# Predicted effects of single edits in a minibinder against a C_GCAxxG_C_C family protein

The target was a C_GCAxxG_C_C family protein from Muribaculaceae.

Target sequence: MKYSIEQRKELARRLRAEGRNCCQSVAMAFDDVTGLDGETVGRLAEGFGSGFGGRQEVCGAVSGTTMICGVAYAGMDRKDIYGKVKAAMGAFEQLEGSCSCRDLKGPGRKPCLELITDAVEILHRQLEADGR

Starting minibinder sequence: NMFIDTLKKLVAESKKLAERYRNTDSPKVQEKIENTFDLILATARFIHRNMDGLSKAQQMEIIELIDEIQDIREDATGQ

Folding the sequences together gives this model.
Amino acid sequence: MKYSIEQRKELARRLRAEGRNCCQSVAMAFDDVTGLDGETVGRLAEGFGSGFGGRQEVCGAVSGTTMICGVAYAGMDRKDIYGKVKAAMGAFEQLEGSCSCRDLKGPGRKPCLELITDAVEILHRQLEADGR
Amino acid sequence: NMFIDTLKKLVAESKKLAERYRNTDSPKVQEKIENTFDLILATARFIHRNMDGLSKAQQMEIIELIDEIQDIREDATGQ
């Protein structure tokens, strides 16, 4: 990895401030890990915003984490990649109380920016621990 | 700071727009409100792109205010 955790969180914050949704902000912050073109990742991630296009289903930060896991752990058996996704989602759920956009958004709830940077931190630390 | 003061006013305006959006069934009124959010966020992006001379604390506050505007719009319109 090229970015420190603080550099990666700052990149995600700037992506959000430029108008990216929560999925884009997370997924595009890992370009050093994936080596993927940022515009391409941004297009792939677009539809996951606001819990799958506004349906308030899975939080876009979790969807972005899931996208990066598939690339970062490429070469592992599918069962093991799913284990990595479950670990990241589990950590997010334990911290935030849910992975559902519907549960996480609303008056008095944590800002989307913090959901983004929390997801970025969780995935960064998991990838670091796995030598990725 | 003038940028931060502007964004705080835009947060307040965004809250009023969101309330109107939730309380109307008119597609024309909804479209007008969506266009107004677009202008607000264009202003927010201009501020973000021109904040380099500000302190790190001020830059962070700007980013947080812009995130708040985006949250308000997303919650009201799904966009």

All structures and binding effects described here were computed rather than measured.

## 1. Glu64 to Leu

Glu64, in the binder's third helix, only grazed target Leu113. When leucine was introduced, the predicted verdict was essentially no change, and the starting sequence remained the working design. Leu64 rested against target Pro111 and Leu113, but binder His48, Ile63 and Asp67 each lost some packing, which may have cancelled the gain.

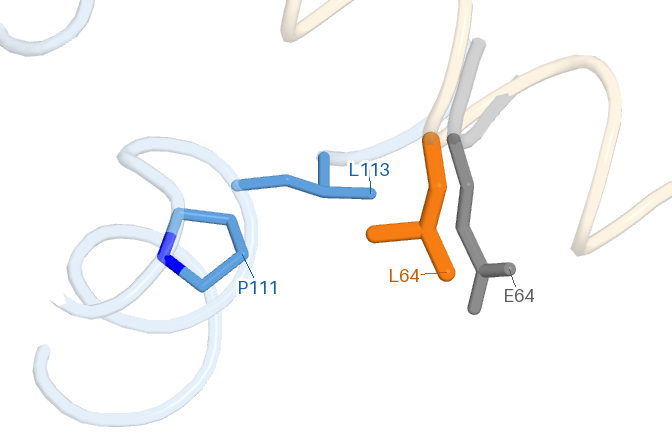
Glu64 to Leu, with the old side chain in gray, the new one in orange, and target Pro111 and Leu113 in blue. These views use one predicted model apiece and draw its polar contacts as dashes; the text follows the consensus of the predictions, so the two can differ.

## 2. Ile66 to Tyr

Ile66, a third-helix residue lying against target Ala17, was changed to tyrosine. The edit seemed to hurt predicted binding severely and was dropped. No reliable pose emerged, so the cause could only be inferred: the ring may have been too large for the space beside the target helix.

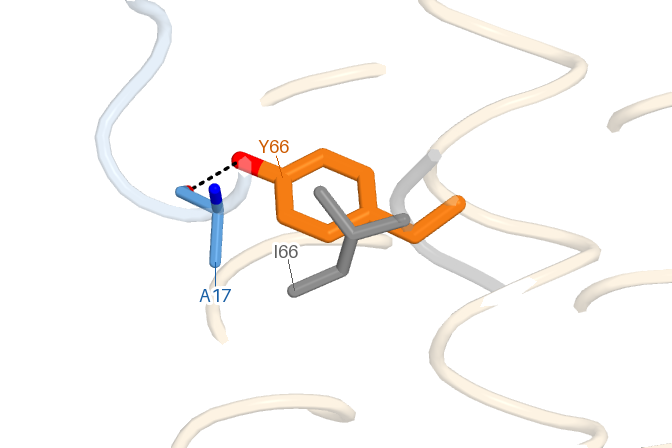
Ile66 to Tyr, beside target Ala17.

## 3. Arg45 to Glu

Arg45, in the binder's second helix, packed against target Glu18. In the glutamate variant, predicted binding was far weaker than in the working design. The complex could not be modelled with confidence, although repulsion between the new carboxylate and target Glu18 was a plausible cause.

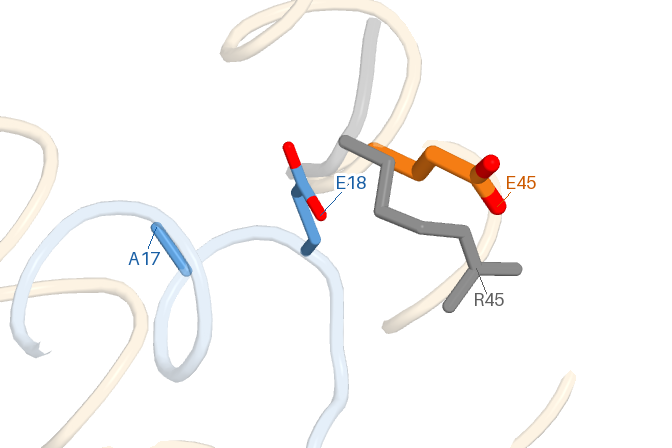
Arg45 to Glu, with target Ala17 and Glu18.

## 4. Ala44 to Gly

Ala44, in the second helix, had no stable contact with the target. Glycine was modelled in its place and appeared to enhance binding, so this variant became the working design. Gly44 made no stable contact either, leaving the gain unexplained, particularly as glycine usually destabilizes helices.

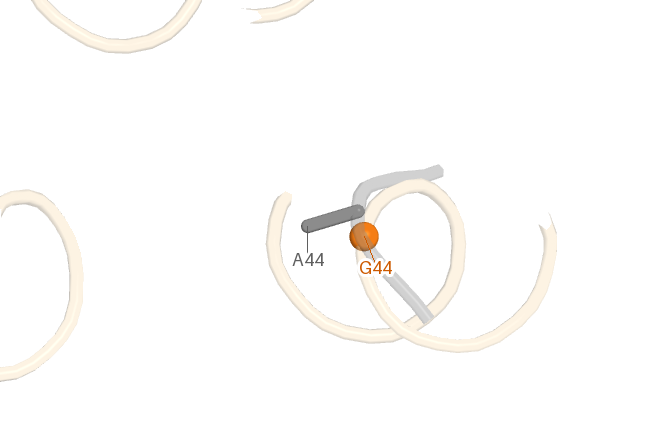
Ala44 to Gly, with no target residue near enough to draw.

## 5. His48 to Phe

His48, in the second helix, lay against target Arg14, Ala17 and Glu18 and hydrogen-bonded to the last of these. The phenylalanine variant roughly matched the working design in predicted binding and was not adopted. Phe48 kept the packing without the hydrogen bond, while binder Arg49 lost its packing against target Glu18. Ring packing therefore seemed to matter more here than the polar bond.

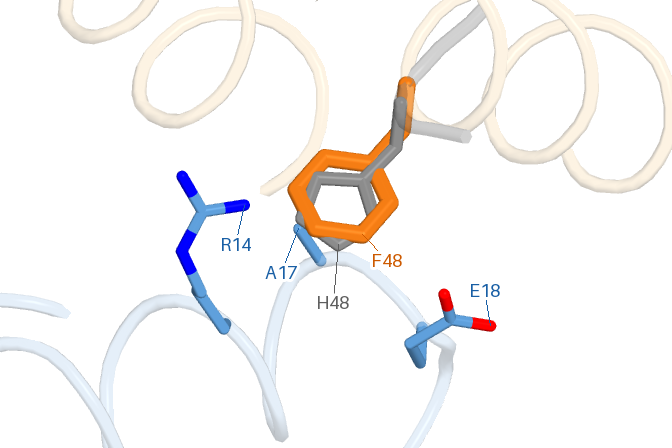
His48 to Phe, with target Arg14, Ala17 and Glu18.

## 6. Asp67 to Met

Asp67, in the third helix, formed a salt bridge with target Arg16 and a hydrogen bond to the backbone of target Leu113, packing against both and against Cys112. With methionine, predicted affinity fell sharply. No dependable pose was obtained, probably because an uncharged, hydrophobic side chain could replace neither polar interaction.

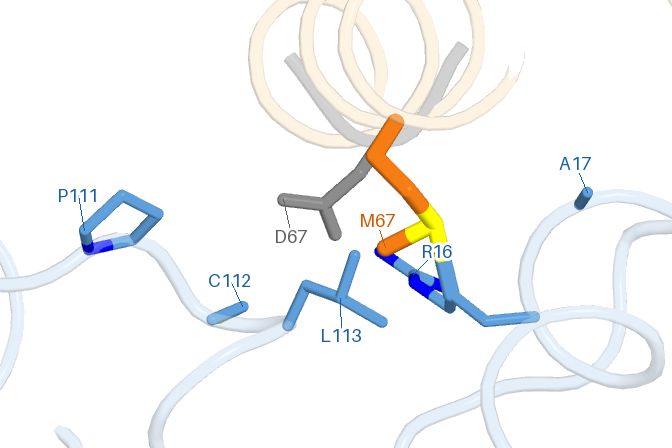
Asp67 to Met, with target Arg16, Cys112 and Leu113.

## 7. Gly78 to Tyr

Gly78, in a loop near the binder's C-terminus, hydrogen-bonded through its backbone to target Ser50. When tyrosine was introduced, computed binding stayed about level, and glycine was retained. Tyr78 lost that bond and only brushed target Ser50, Gly53 and Gly54. Binder Asp71 and Asp75 gained salt bridges to target Arg109 as binder Glu74 lost its bridge to target Lys105, suggesting an even exchange.

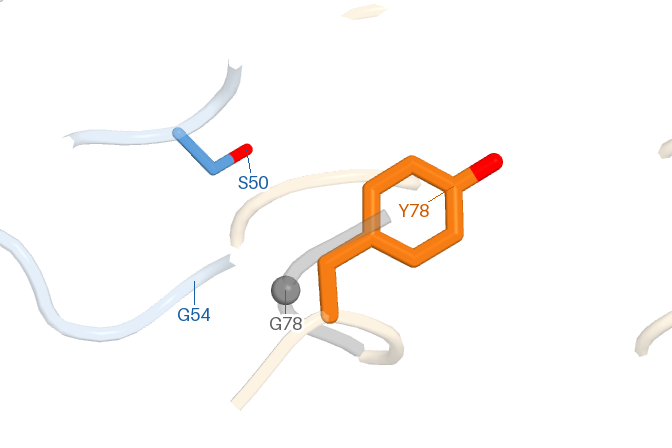
Gly78 to Tyr, with target Ser50 and Gly54.

## 8. Gln70 to Leu

Gln70, in the third helix, packed against target Arg16 and hydrogen-bonded to its backbone. Leucine seemed to help binding in the predictions and joined Gly44 in the working design.

Leu70 gave up the hydrogen bond but covered both Arg16 and the nearby loop residue Gly19 of the target. Binder Glu74 exchanged its salt bridge with target Arg16 for hydrogen bonds to target Ser50, and binder Asp71 gained a bridge to target Arg109. The benefit may have come from the hydrophobic fit, the rearranged polar contacts, or both.

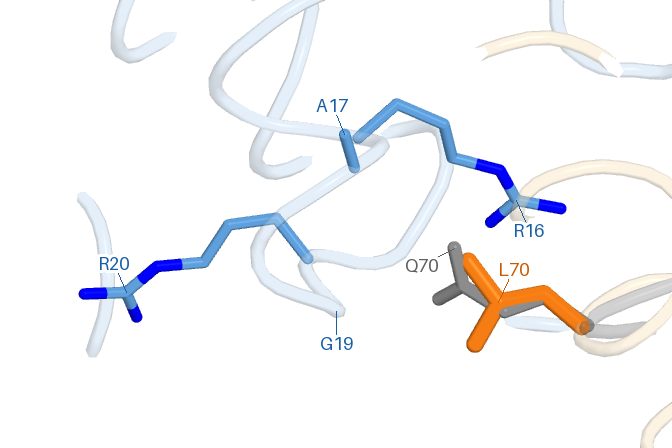
Gln70 to Leu, with target Arg16, Ala17, Gly19 and Arg20.

## 9. Gln58 to Lys

Gln58, in the third helix, made no lasting contact with the target. In the lysine variant, modelled binding was about as strong as in the working design, which was left unchanged. Lys58 also stayed clear of the target, and new packing between binder Asp71 and target Arg109 brought no evident benefit.

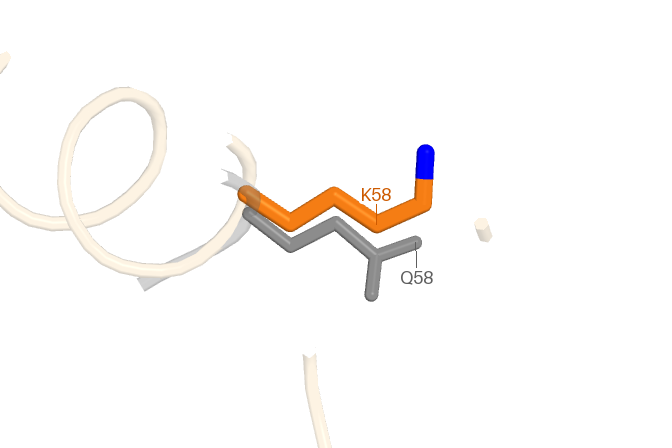
Gln58 to Lys, with no target residue close enough to show.

## 10. Asp67 to Glu

Binder Asp67 still lay against target Arg16 and Leu113, with its salt bridge and backbone hydrogen bond intact. Glutamate was modelled here and appeared to impair binding greatly. The binder could not be placed reliably. Since the charge was preserved, this result and that for methionine suggested that the site needed a carboxylate at aspartate's shorter reach.

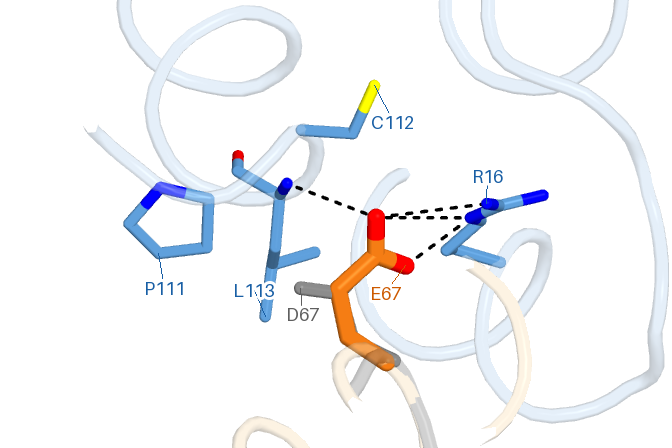
Asp67 to Glu, with target Arg16, Pro111, Cys112 and Leu113.

## 11. Leu70 to Trp

Binder Leu70, resting on target Arg16 and Gly19, was replaced by tryptophan. This variant was predicted to underperform the working design by a wide margin. Trp70 kept both contacts and hydrogen-bonded to the Arg16 backbone, but binder Glu74 left target Ser50 and returned to target Arg16. The bulky ring may have cost more by disturbing its neighbour than it gained locally.

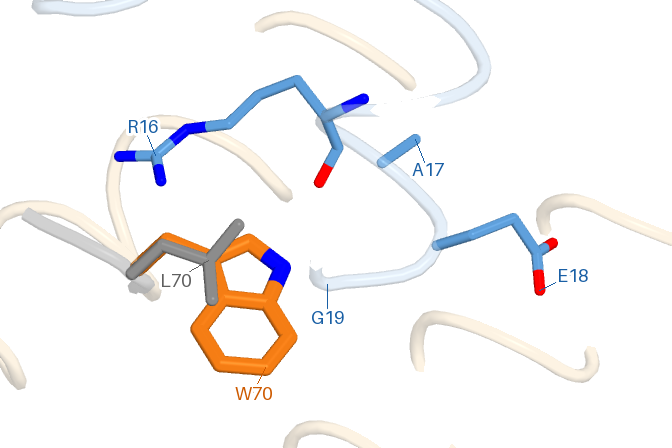
Leu70 to Trp, with target Arg16, Ala17, Glu18 and Gly19.

## 12. Glu74 to Leu

Glu74, in the third helix, hydrogen-bonded to the backbone and side chain of target Ser50 and formed a salt bridge with target Lys105, packing against both. With leucine, computed affinity dropped steeply. Leu74 retained only the packing against Ser50, and binder Arg49 lost packing against target Glu18. Removal of the carboxylate's polar bonds was the likely cause.

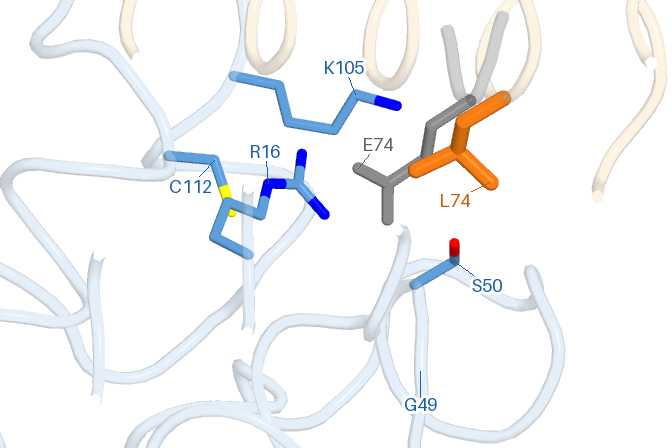
Glu74 to Leu, with target Arg16, Ser50 and Lys105.

## 13. Leu70 to Glu

This edit placed a charge where binder Leu70 covered target Arg16 and Gly19. With glutamate introduced, the predicted verdict was a large impairment. Glu70 packed and formed a salt bridge with Arg16 but lost Gly19. Binder Glu74 traded its hydrogen bonds to target Ser50 for a bridge to Arg16, and binder Asp71 switched from target Arg109 to Lys105. Added charge pairing apparently could not replace what leucine had supported.

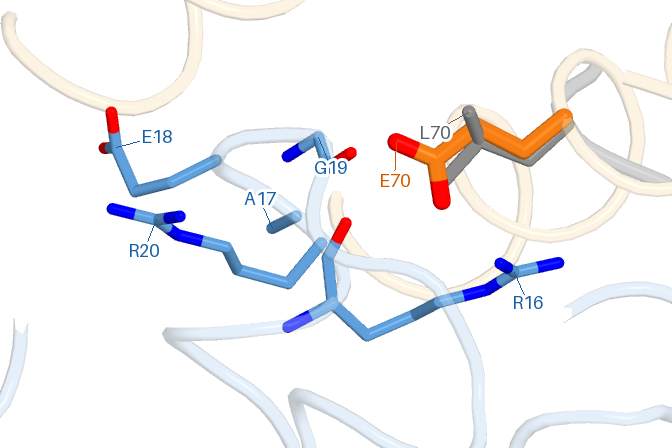
Leu70 to Glu, with target Arg16, Glu18 and Gly19.

## 14. Leu70 to Ala

Binder Leu70 was next shortened to alanine, trimming the side chain that met target Arg16 and Gly19. The edit seemed to hurt modelled binding badly. Ala70 scarcely reached Arg16. Binder Asp71 and Asp75 lost their bridges to target Arg109, although Asp71 paired with target Lys105 and binder Asp67 gained packing against target Cys112. Alanine was probably too small to fill the site.

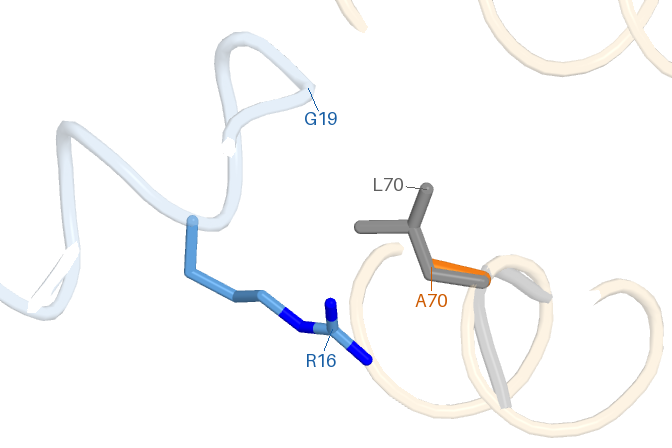
Leu70 to Ala, with target Arg16 and Gly19.

## 15. Arg49 to Asp

Arg49, in the second helix, lay against target Glu18 and formed a salt bridge with it. In the aspartate variant, predicted binding was weaker than in the working design. Asp49 had no stable target contact, and binder His48 also lost its hold on Glu18. The reversed charge probably repelled that acidic side chain.

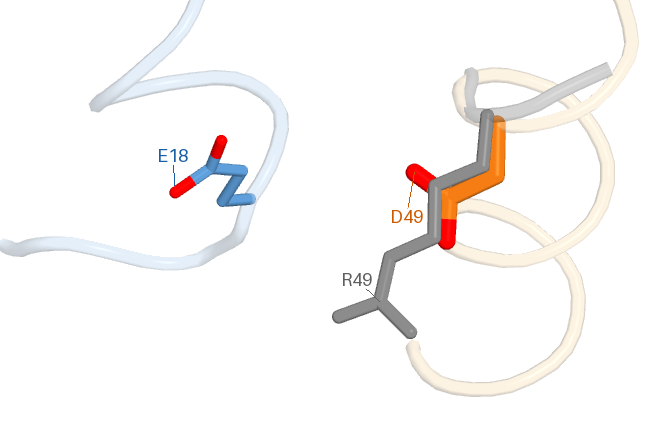
Arg49 to Asp, with target Glu18.

## 16. Asp71 to Ser

Asp71, in the third helix, formed salt bridges with target Arg16 and Arg109, and both touched target Cys112 and hydrogen-bonded to its backbone. Serine was modelled and appeared to leave binding largely unaffected; it was not carried forward. Ser71 made only a hydrogen bond to target Arg16, and binder Gly78 lost its bond to target Ser50. The contacts did not explain why these losses were tolerated.

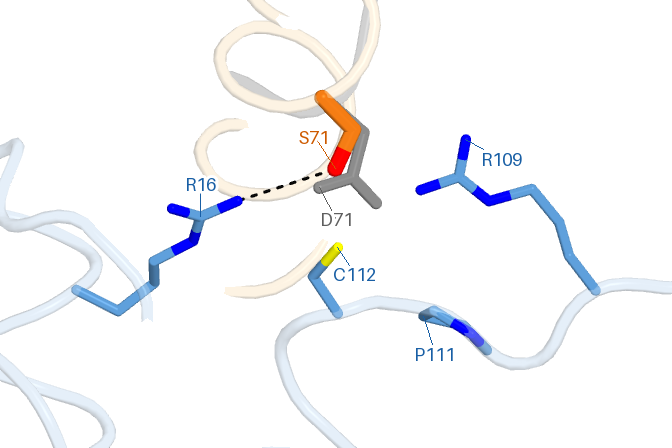
Asp71 to Ser, with target Arg16, Arg109, Pro111 and Cys112.

## 17. Arg45 to Tyr

Binder Arg45, which leaned on target Glu18, was changed to tyrosine. The variant fell short of the working design in predicted binding. Tyr45 spread over target Ala17, Glu18 and Gly19, but binder His48 and Arg49 lost packing against Glu18, and His48 also lost its hydrogen bond. Together with the glutamate variant, this suggested that a flexible, positive side chain suited the position.

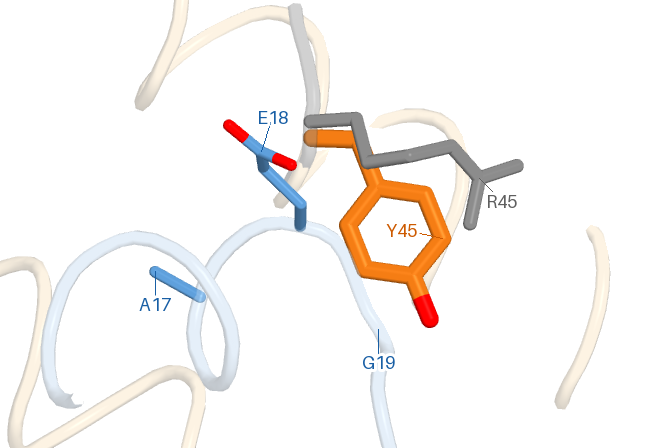
Arg45 to Tyr, with target Ala17, Glu18 and Gly19.

## 18. Glu74 to Phe

Binder Glu74, the partner of target Ser50 and Lys105, was replaced by phenylalanine. Predicted affinity was far lower. Phe74 packed against target Ser50, Gln56, Cys101 and Lys105 but made no polar bonds. Binder Asp71 lost its bridge to target Arg109 and its packing against target Cys112, and binder Gly78 lost its bond to Ser50. As with leucine, hydrophobic contact seemed a poor substitute for the carboxylate.

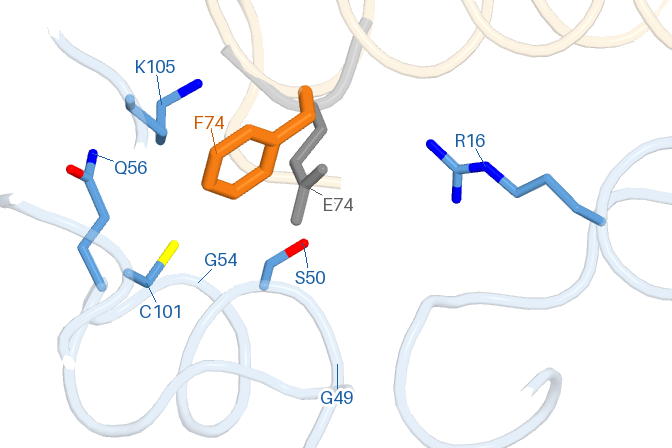
Glu74 to Phe, with target Ser50, Gln56, Cys101 and Lys105.

## 19. Phe37 to Tyr

Phe37, in the second helix, had no persistent contact with the target. When tyrosine was introduced, the predicted verdict was an improvement, and the edit entered the working design. Tyr37 likewise made no persistent contact, so the interface offered no explanation for the benefit of the added hydroxyl.

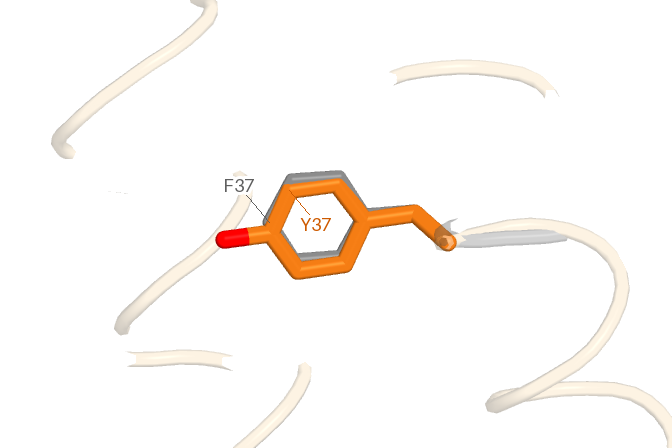
Phe37 to Tyr, with no target residue near enough to appear.

## The final design and the target's preferences

The best design overall combined Ala44 to Gly, Gln70 to Leu and Phe37 to Tyr. It ranked far above the starting design in predicted binding, and its interface was modelled with confidence.

Final sequence: NMFIDTLKKLVAESKKLAERYRNTDSPKVQEKIENTYDLILATGRFIHRNMDGLSKAQQMEIIELIDEILDIREDATGQ

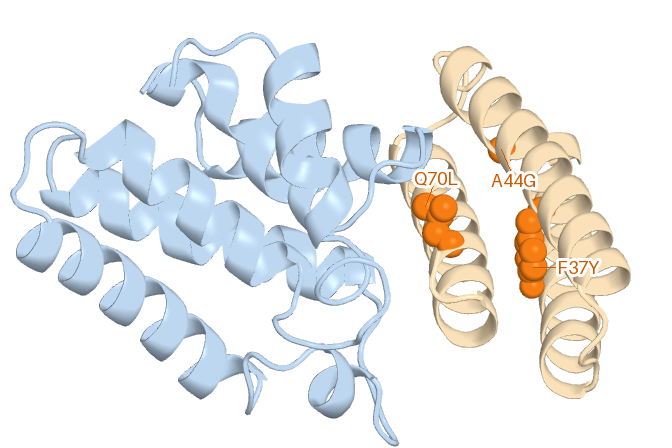
The whole final complex, with the target in pale blue, the binder in pale orange and the side chains that differ from the start as orange spheres.

The predictions favored an interface carried by binder positions 67, 70 and 74, along one face of the third helix. Position 67 called for aspartate, linking target Arg16 to the backbone of target Leu113. Position 70 did best with a medium-sized hydrophobic side chain, leucine, over target Arg16 and Gly19. Position 74 favored glutamate, bonded to target Ser50 and Lys105. Nearby, binder Ile66 suited target Ala17 far better than tyrosine did.

On the second helix, the predictions favored arginine at positions 45 and 49 beside target Glu18, with either histidine or phenylalanine at 48. Binder Gly44 and Tyr37 were preferred without stable target contacts, while positions 58, 64, 71 and 78 tolerated the single edit tried at each. The changes to avoid, by these predictions, were acidic residues facing target Glu18, tyrosine at 45 or 66, longer side chains at 67, a very small, very bulky or acidic residue at 70, and hydrophobic replacements at 74.